# Nanobody substitutions against a NIPSNAP protein

The target is a NIPSNAP domain-containing protein from Chloroflexota.

Target sequence: MIVERLVFTAKFGQGDTVVTAFKEWQERFNARFGLSARLLVDVTGPMFTVVVENEYRDMAHMAEVGARERAFFAEPEFQQWFARWSNAVEQGARELYEVVA

Starting nanobody, numbered sequentially: QVQLQESGGGLVQAGDSLRLSCAASGRTSDIFLLGWFRQAPGKEREFVAGIVREDGSTHYADFVKGRFTISRDNVKNTVYLQMNSLKPEDTAVYYCAAIVIPEGGGSIFPIIYWGQGTQVTVSS

Predicted starting complex, target first:
């Protein structure tokens, strides 16, 4: 099992914008991909941190979902969603972990 | 690093046509989609049209209703938006946008680059 963590640093005071965007993603788009994300925010550590966690069965499953996501990136629905919040983020990182226990 | 320069905006009458241009420079080989958004005063920026670099497929927002056509010149890394039968509702700043998917493929999160915008004003 693979855990993907998308770690966003929102601009000062913009954390709620990013959280709202990914709640909307879960409601509108997760059915396309068969995913259920966990959405986390900082309790301690760097302020205005938003983490989106996804699980995949293996690297092959992640690659298959990624191909479908790439096709979706061309759609007006994705472009409209992405444009509303992308400027609220200072930086982002993508982390992958293998579940061993 | 992608730089975008729009041109072709202006003041026109309802029913007129206008053609916007967007020239892309920098790391243009990484562009996934090059296209247009617009933003009217007091409204959110909204997608208008885009063209996928790899296969040339075109994508339009529903409100376009066949009035706008996106095209490209791959040699010049330029996209054009032909806007016909313009309405006062089309009044907005039109932004060129480049969607880049960084090398590595798969589920890598895309990046958006914006131009400075060009004003289109349609009077009744």
């Amino acid at each position: 099992m693979i855990v993907e963590r998308l770690v966003f640093t929102a601009k000062f005071g913009q954390g709620d914008t990013v959280v709202t965007a990914f709640k909307e993603w879960q409601e509108r788009f997760n059915a396309r991909f068969g995913l259920s994300a966990r959405l986390l925010v900082d309790v301690t550590g760097p302020m205005f941190t938003v983490v989106v966690e996804n699980e995949y069965r293996d690297m092959a499953h992640m690659a298959e979902v990624g191909a479908r996501e790439r096709a979706f990136f061309a759609e007006p629905e994705f472009q409209q969603w992405f444009a509303r919040w992308s400027n609220a983020v200072e930086q982002g990182a993508r982390e992958l972990y293998e579940v061993v226990a | 690093q992608v730089q975008l320069q729009e041109s072709g905006g202006g003041l026109v009458q309802a029913g007129d046509s206008l053609r916007l241009s967007c020239a892309a420079s920098g790391r243009t080989s990484d562009i996934f989609l090059l296209g247009w958004f617009r933003q009217a005063p007091g409204k959110e920026r909204e997608f208008v049209a885009g063209i996928v670099r790899e296969d040339g497929s075109t994508h339009y927002a529903d409100f376009v209703k066949g009035r706008f056509t996106i095209s490209r010149d791959n040699v010049k890394n330029t996209v054009y938006l032909q806007m016909n039968s313009l309405k006062p509702e089309d009044t907005a700043v039109y932004y060129c946008a480049a969607i880049v998917i960084p090398e590595g493929g798969g589920s890598i999160f895309p990046i958006i680059y914006w131009g400075q915008g060009t004003q289109v004003t349609v009077s009744s």

All structures and binding outcomes here are computed rather than measured, so they may be mistaken.

## The CDR loops and the target's helices

Q: Binder L33 rests on target A74, and binder I111 grazes target F82. What does L33->I/I111->P do?

A: The variant is far inferior to the start by the score, with no reliable pose. Isoleucine's branching or proline's rigid backbone may distort a loop.

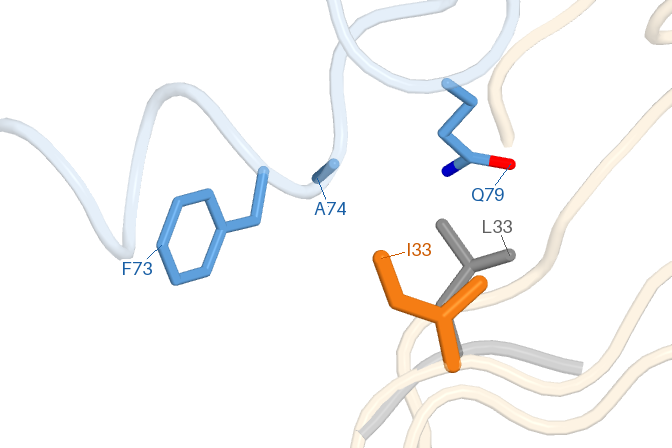
L33->I near target F73, A74 and Q79, with the old side chain gray, the new one orange and target residues blue. In every panel, a dashed line is a polar contact in that particular model; the text counts only contacts that most of the models share.

Q: Binder H59 lies against target A74 and P76, while binder G106 has no stable contact. How does H59->M/G106->N fare?

A: By the score, it is far inferior to the start. Its placement is uncertain, though flexible methionine may replace histidine's ring poorly.

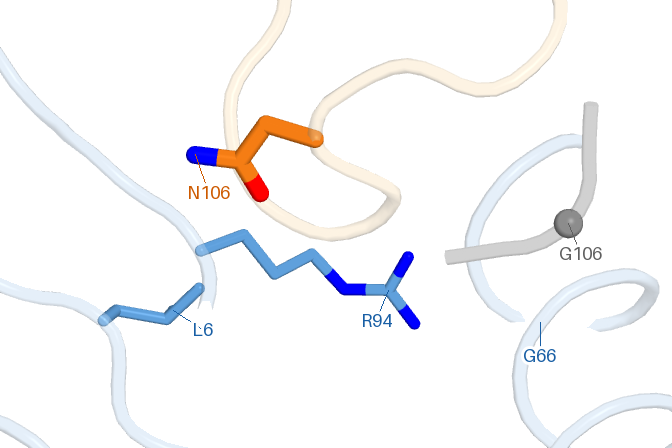
G106->N, laid onto the earlier design's pose, near target L6, G66 and R94.

Q: In CDR3, I101 meets target R70 and F73, and F109 meets target F82 and W85. What follows from I101->W/F109->Y?

A: The score is about level, and the start stays. Tryptophan keeps the same partners, suggesting room for a larger hydrophobe, while tyrosine moves to target F8 and G92.

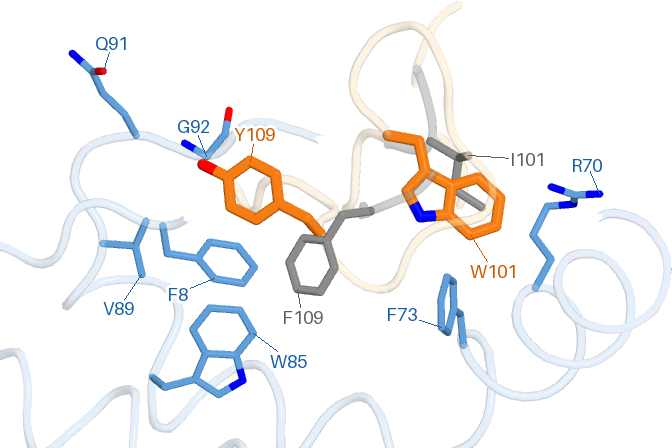
I101->W/F109->Y among target F8, R70, F73, W85 and G92.

Q: Binder F109 touches target F82 and W85, and binder P110 nestles among target F73, F78 and F82. What about F109->Y/P110->I?

A: This pair is inferior to the start by the score. Isoleucine keeps proline's partners, but the pose shifts: tyrosine meets target G92, and binder G105 and S107 reach target R94. Since the previous variant tolerates tyrosine, losing proline's rigidity may be the cost.

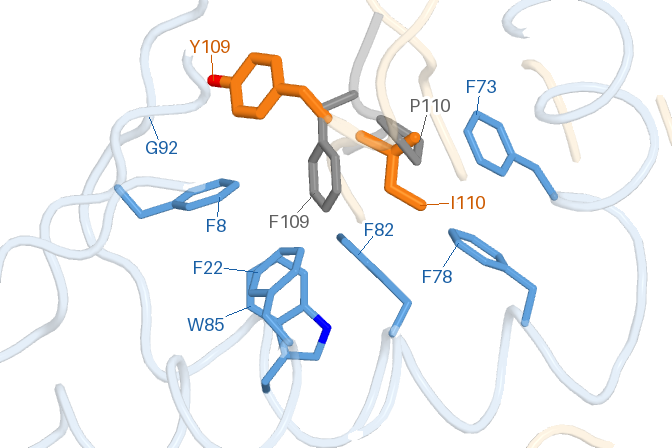
F109->Y/P110->I with target F73, F78, F82, W85 and G92.

Q: I101->N/G106->S alters the binder's contact with target R70 and F73, plus a glycine with no steady partner. What happens?

A: The result is far inferior to the start by the score, and no dependable pose emerges. Polar asparagine may suit the target's F73 ring less well than isoleucine or tryptophan.

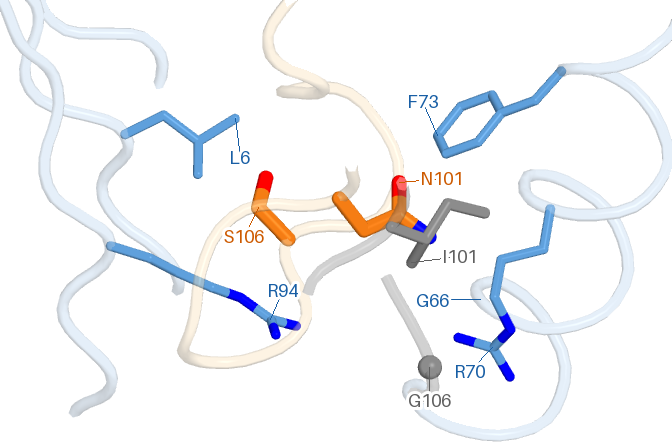
I101->N/G106->S near target G66, R70, F73 and R94.

Q: L33->F/G106->F puts rings at the binder's contact with target A74 and at its unengaged glycine. How does it compare?

A: It is far inferior to the start by the score and cannot be placed reliably. Either ring might crowd the interface.

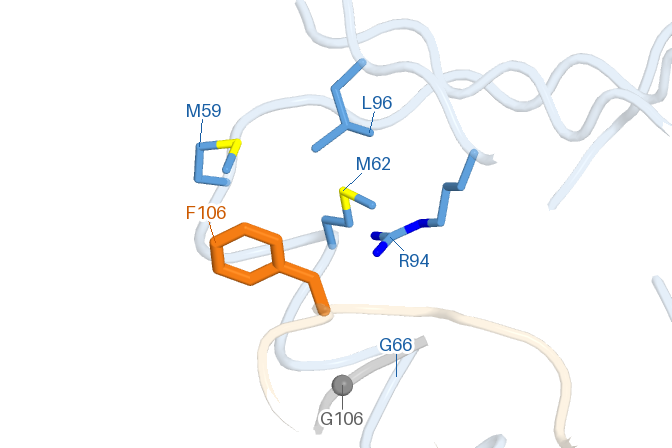
G106->F near target M59, M62 and R94.

Q: Binder H59 contacts target A74 and P76, and binder S107 brushes target R94. What comes of H59->M/S107->N?

A: The start is far superior by the score, and the variant's pose is unresolved. Both variants with methionine at binder position 59 fare badly, which casts suspicion on it without isolating it.

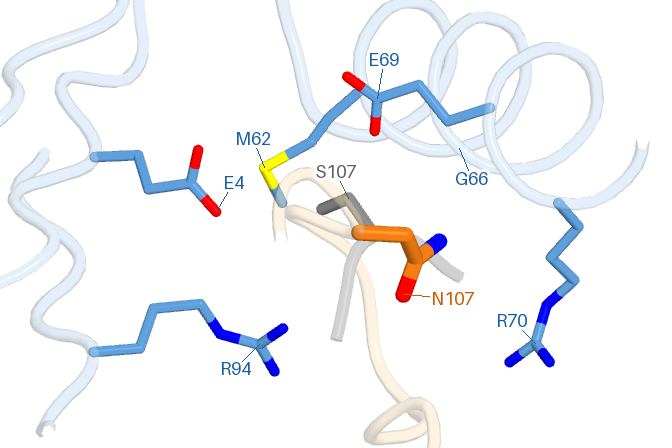
S107->N near target E69, R70 and R94.

Q: Binder I99 leans on target Q79, while binder S107 skims target R94. What does I99->Y/S107->A bring?

A: By the score, it is inferior to the start. Tyrosine hydrogen-bonds to target Q79 and touches F82, and binder F109 gains target L6, F22 and W25. However, binder F32 loses target R70, so the added bulk may displace CDR1.

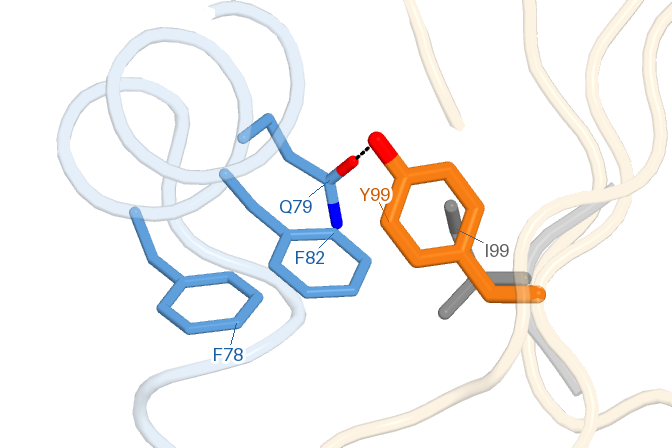
I99->Y beside target F78, Q79 and F82.

Q: Binder F32 spans target R70, F73 and A74, whereas binder S107 hardly reaches target R94. How does F32->P/S107->R do?

A: It proves far inferior to the start by the score, without a trustworthy pose. Proline removes a broad aromatic surface, and arginine may be repelled by target R94.

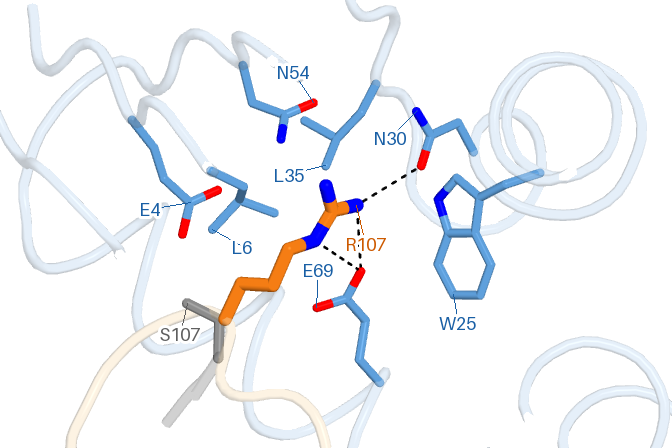
S107->R near target E4, W25 and E69.

Q: Binder G106 lacks a steady partner, and binder I111 only grazes target F82. What is the effect of G106->L/I111->S?

A: This variant is superior by the score and becomes the best design so far. Leucine reaches target M59 and M62, plausibly adding a hydrophobic anchor, while serine remains peripheral. Binder I99 also gains target F82, binder F109 gains target F22, and binder W114 hydrogen-bonds to target N87.

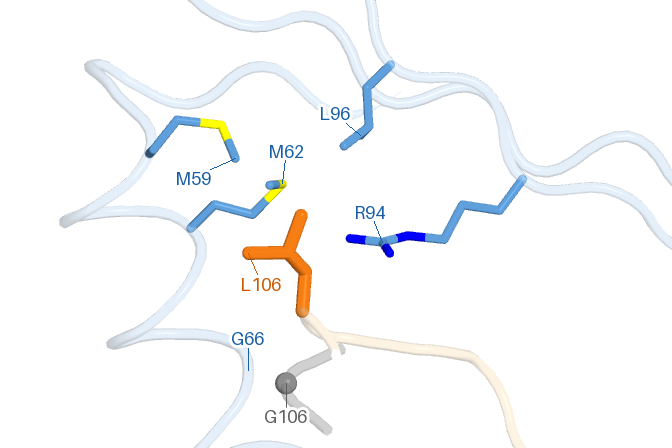
G106->L with target M59, M62 and L96.

## Around the target's aromatic residues and R94

Q: Binder L33 touches target A74, and binder F109 now sits among target F8, F22, W81, F82 and W85. What does L33->F/F109->I do?

A: It is far inferior by the score to the best design so far. The new phenylalanine adds target Q79, but isoleucine reaches only target L6. Leaving the aromatic pocket is probably costly, although crowding at binder position 33 may contribute.

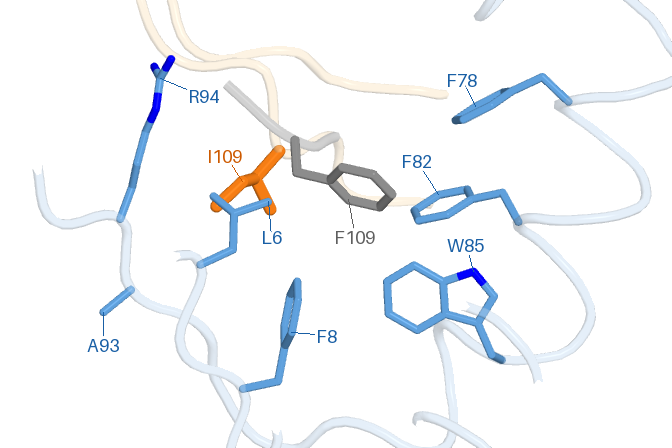
F109->I amid target L6, F8, F82 and W85.

Q: Binder H59 rests on target A74, and binder I108 on target R94. Where does H59->V/I108->A land?

A: The best design so far remains superior by the score. Valine contacts target P76 instead, and alanine only skims target F73 and R94. Both smaller side chains may give up useful packing.

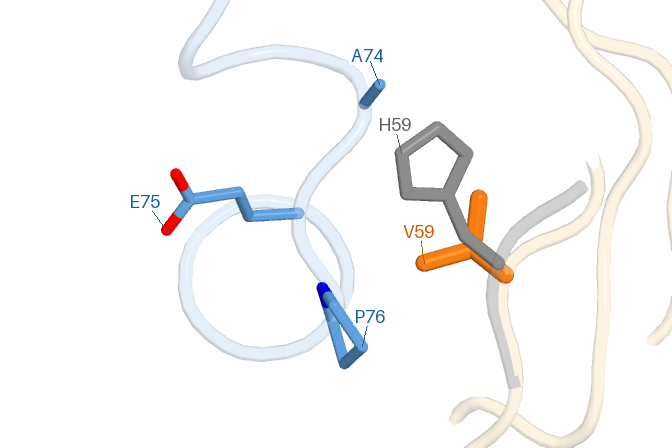
H59->V beside target A74, E75 and P76.

Q: Binder F32 covers target R70, F73 and A74, and binder S107 now makes a backbone hydrogen bond with target R94. What about F32->W/S107->A?

A: By the score, the pair is far inferior to the best design so far. No reliable pose is available to explain this, though tryptophan may be too large against the helix.

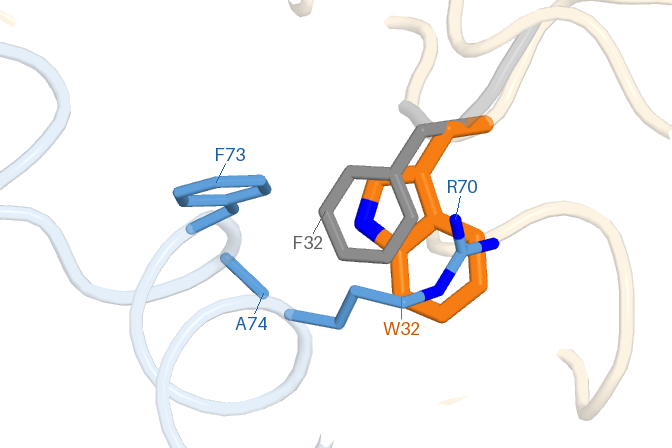
F32->W with target R70, F73 and A74.

Q: Binder I99 contacts target Q79 and F82, and binder I108 lies along target R94. How does I99->L/I108->S fare?

A: It is superior by the score, and both substitutions join the best design so far. Leucine meets target F73, F78 and F82, perhaps fitting these rings better because it branches farther from the backbone. Serine retains little contact with target R94, binder F109 loses target F22 and W81, and binder P110 loses target F78, so those contacts seem dispensable.

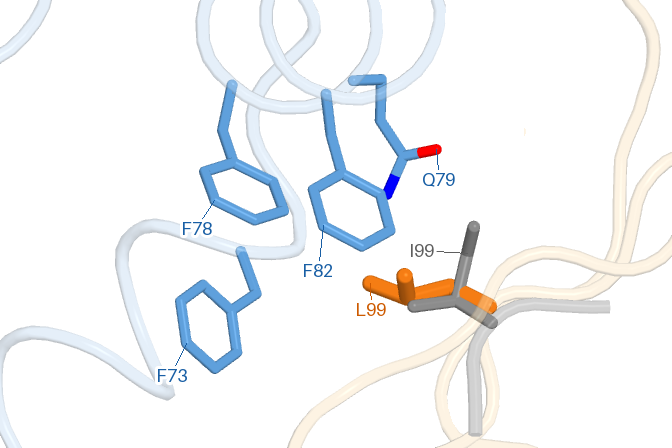
I99->L among target F73, F78, Q79 and F82.

## The target surface from R70 to Q80

Q: Binder L33 meets target A74, and binder L99 meets target F73, F78 and F82. What follows from L33->Y/L99->V?

A: The variant is far inferior by the score to the best design so far. Tyrosine hydrogen-bonds to the target's A74 backbone and touches Q79, and binder H59 regains target P76, but valine merely brushes target Q79. The new bond apparently cannot offset lost packing or added bulk.

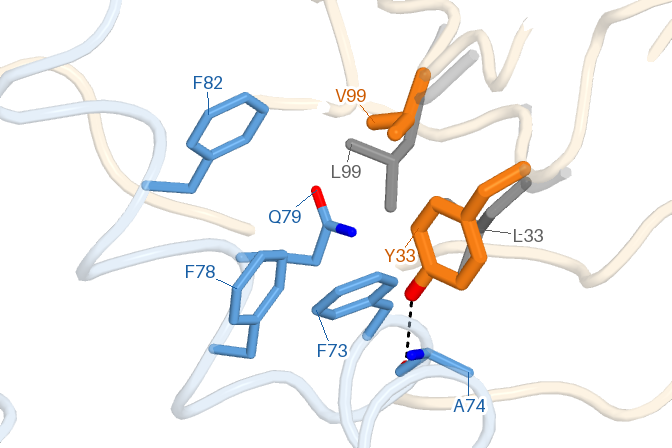
L33->Y/L99->V with target F73, A74, F78, Q79 and F82.

Q: Binder F32 lies over target R70, F73 and A74, and binder L99 against target F73, F78 and F82. What does F32->Y/L99->T bring?

A: Superior by the score, it becomes the best design so far. Tyrosine keeps the ring's contacts and hydrogen-bonds to the target's R70 backbone. Threonine trades packing for a hydrogen bond to target Q79, and binder P110 regains target F78. Either hydroxyl may help by finding a polar partner with little bulk.

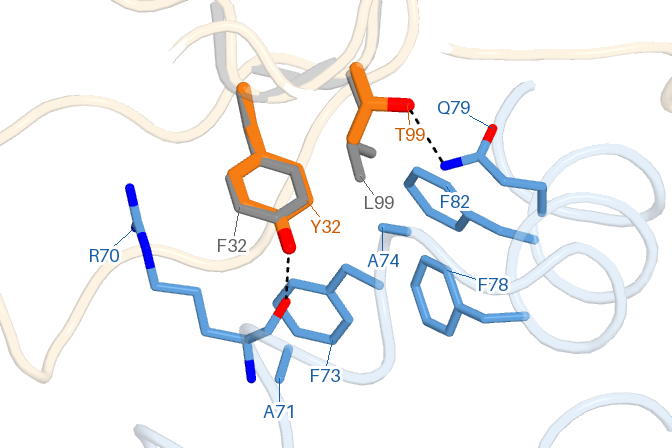
F32->Y/L99->T with target R70, F73, A74 and Q79.

Q: Binder Y32 bonds to the target's R70 backbone and covers R70, F73 and A74, while binder S111 grazes target F82. What happens with Y32->R/S111->T?

A: By the score, this is far inferior to the best design so far. Arginine keeps target A74 but sits near target R70, suggesting charge repulsion, while threonine stays marginal. Binder L33 and F37 gain contacts, but framework R45 and F47 lose their backbone hydrogen bonds to target Q80.

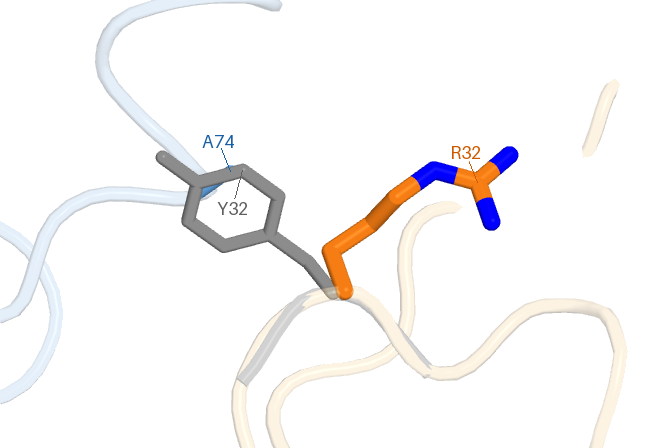
Y32->R near target A74, with the old binder laid onto the new pose.

Q: Binder H59 touches target A74, and binder S107 lightly brushes target R94. How does H59->G/S107->D compare?

A: It is inferior by the score to the best design so far. Glycine scarcely reaches target P76, and aspartate forms no salt bridge with target R94. Binder W114 gains a hydrogen bond to target N87, but binder P110 loses target F78. Removing histidine's packing is a plausible cost.

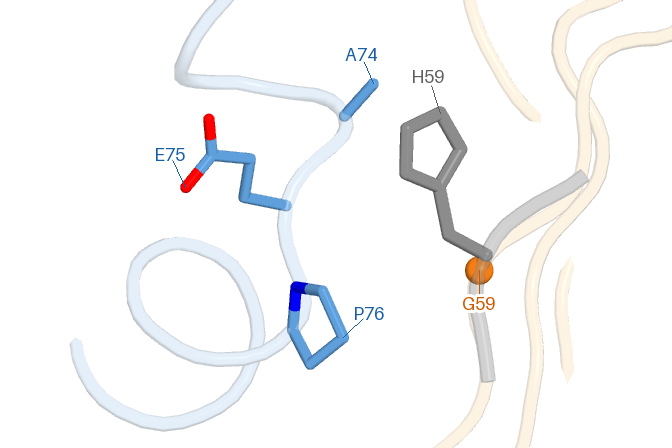
H59->G beside target A74, E75 and P76.

## The whole interface

The overall best design carries F32->Y/I99->T/G106->L/I108->S/I111->S. It is far superior to the start by the score, and its interface is confidently predicted.

Final sequence: QVQLQESGGGLVQAGDSLRLSCAASGRTSDIYLLGWFRQAPGKEREFVAGIVREDGSTHYADFVKGRFTISRDNVKNTVYLQMNSLKPEDTAVYYCAATVIPEGGLSSFPSIYWGQGTQVTVSS

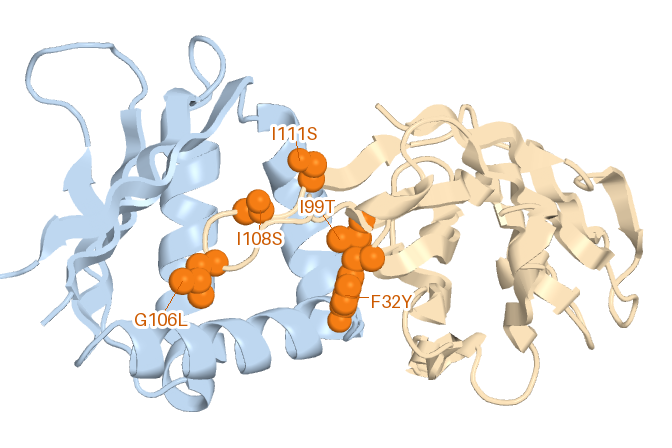
The final complex, with the target pale blue, the binder pale orange and side chains that differ from the start as orange spheres.

The predictions favor a binder that covers the target's aromatic surface with hydrophobic I101, F109, P110 and I112, and adds hydrogen bonds from Y32 and compact T99. Leucine at binder position 106 and serines at 108 and 111 also appear suitable, though every substitution is judged in a pair. The unaltered framework residues F37, E44, R45, F47 and W114 engage the target between P76 and R84.

The predictions also favor keeping binder L33 and H59 against target A74, since every variant replacing either is inferior. On the binder, they argue against proline, tryptophan or positive charge at 32, tyrosine or valine at 99, asparagine at 101, and giving up the aromatic ring at 109 or the proline at 110.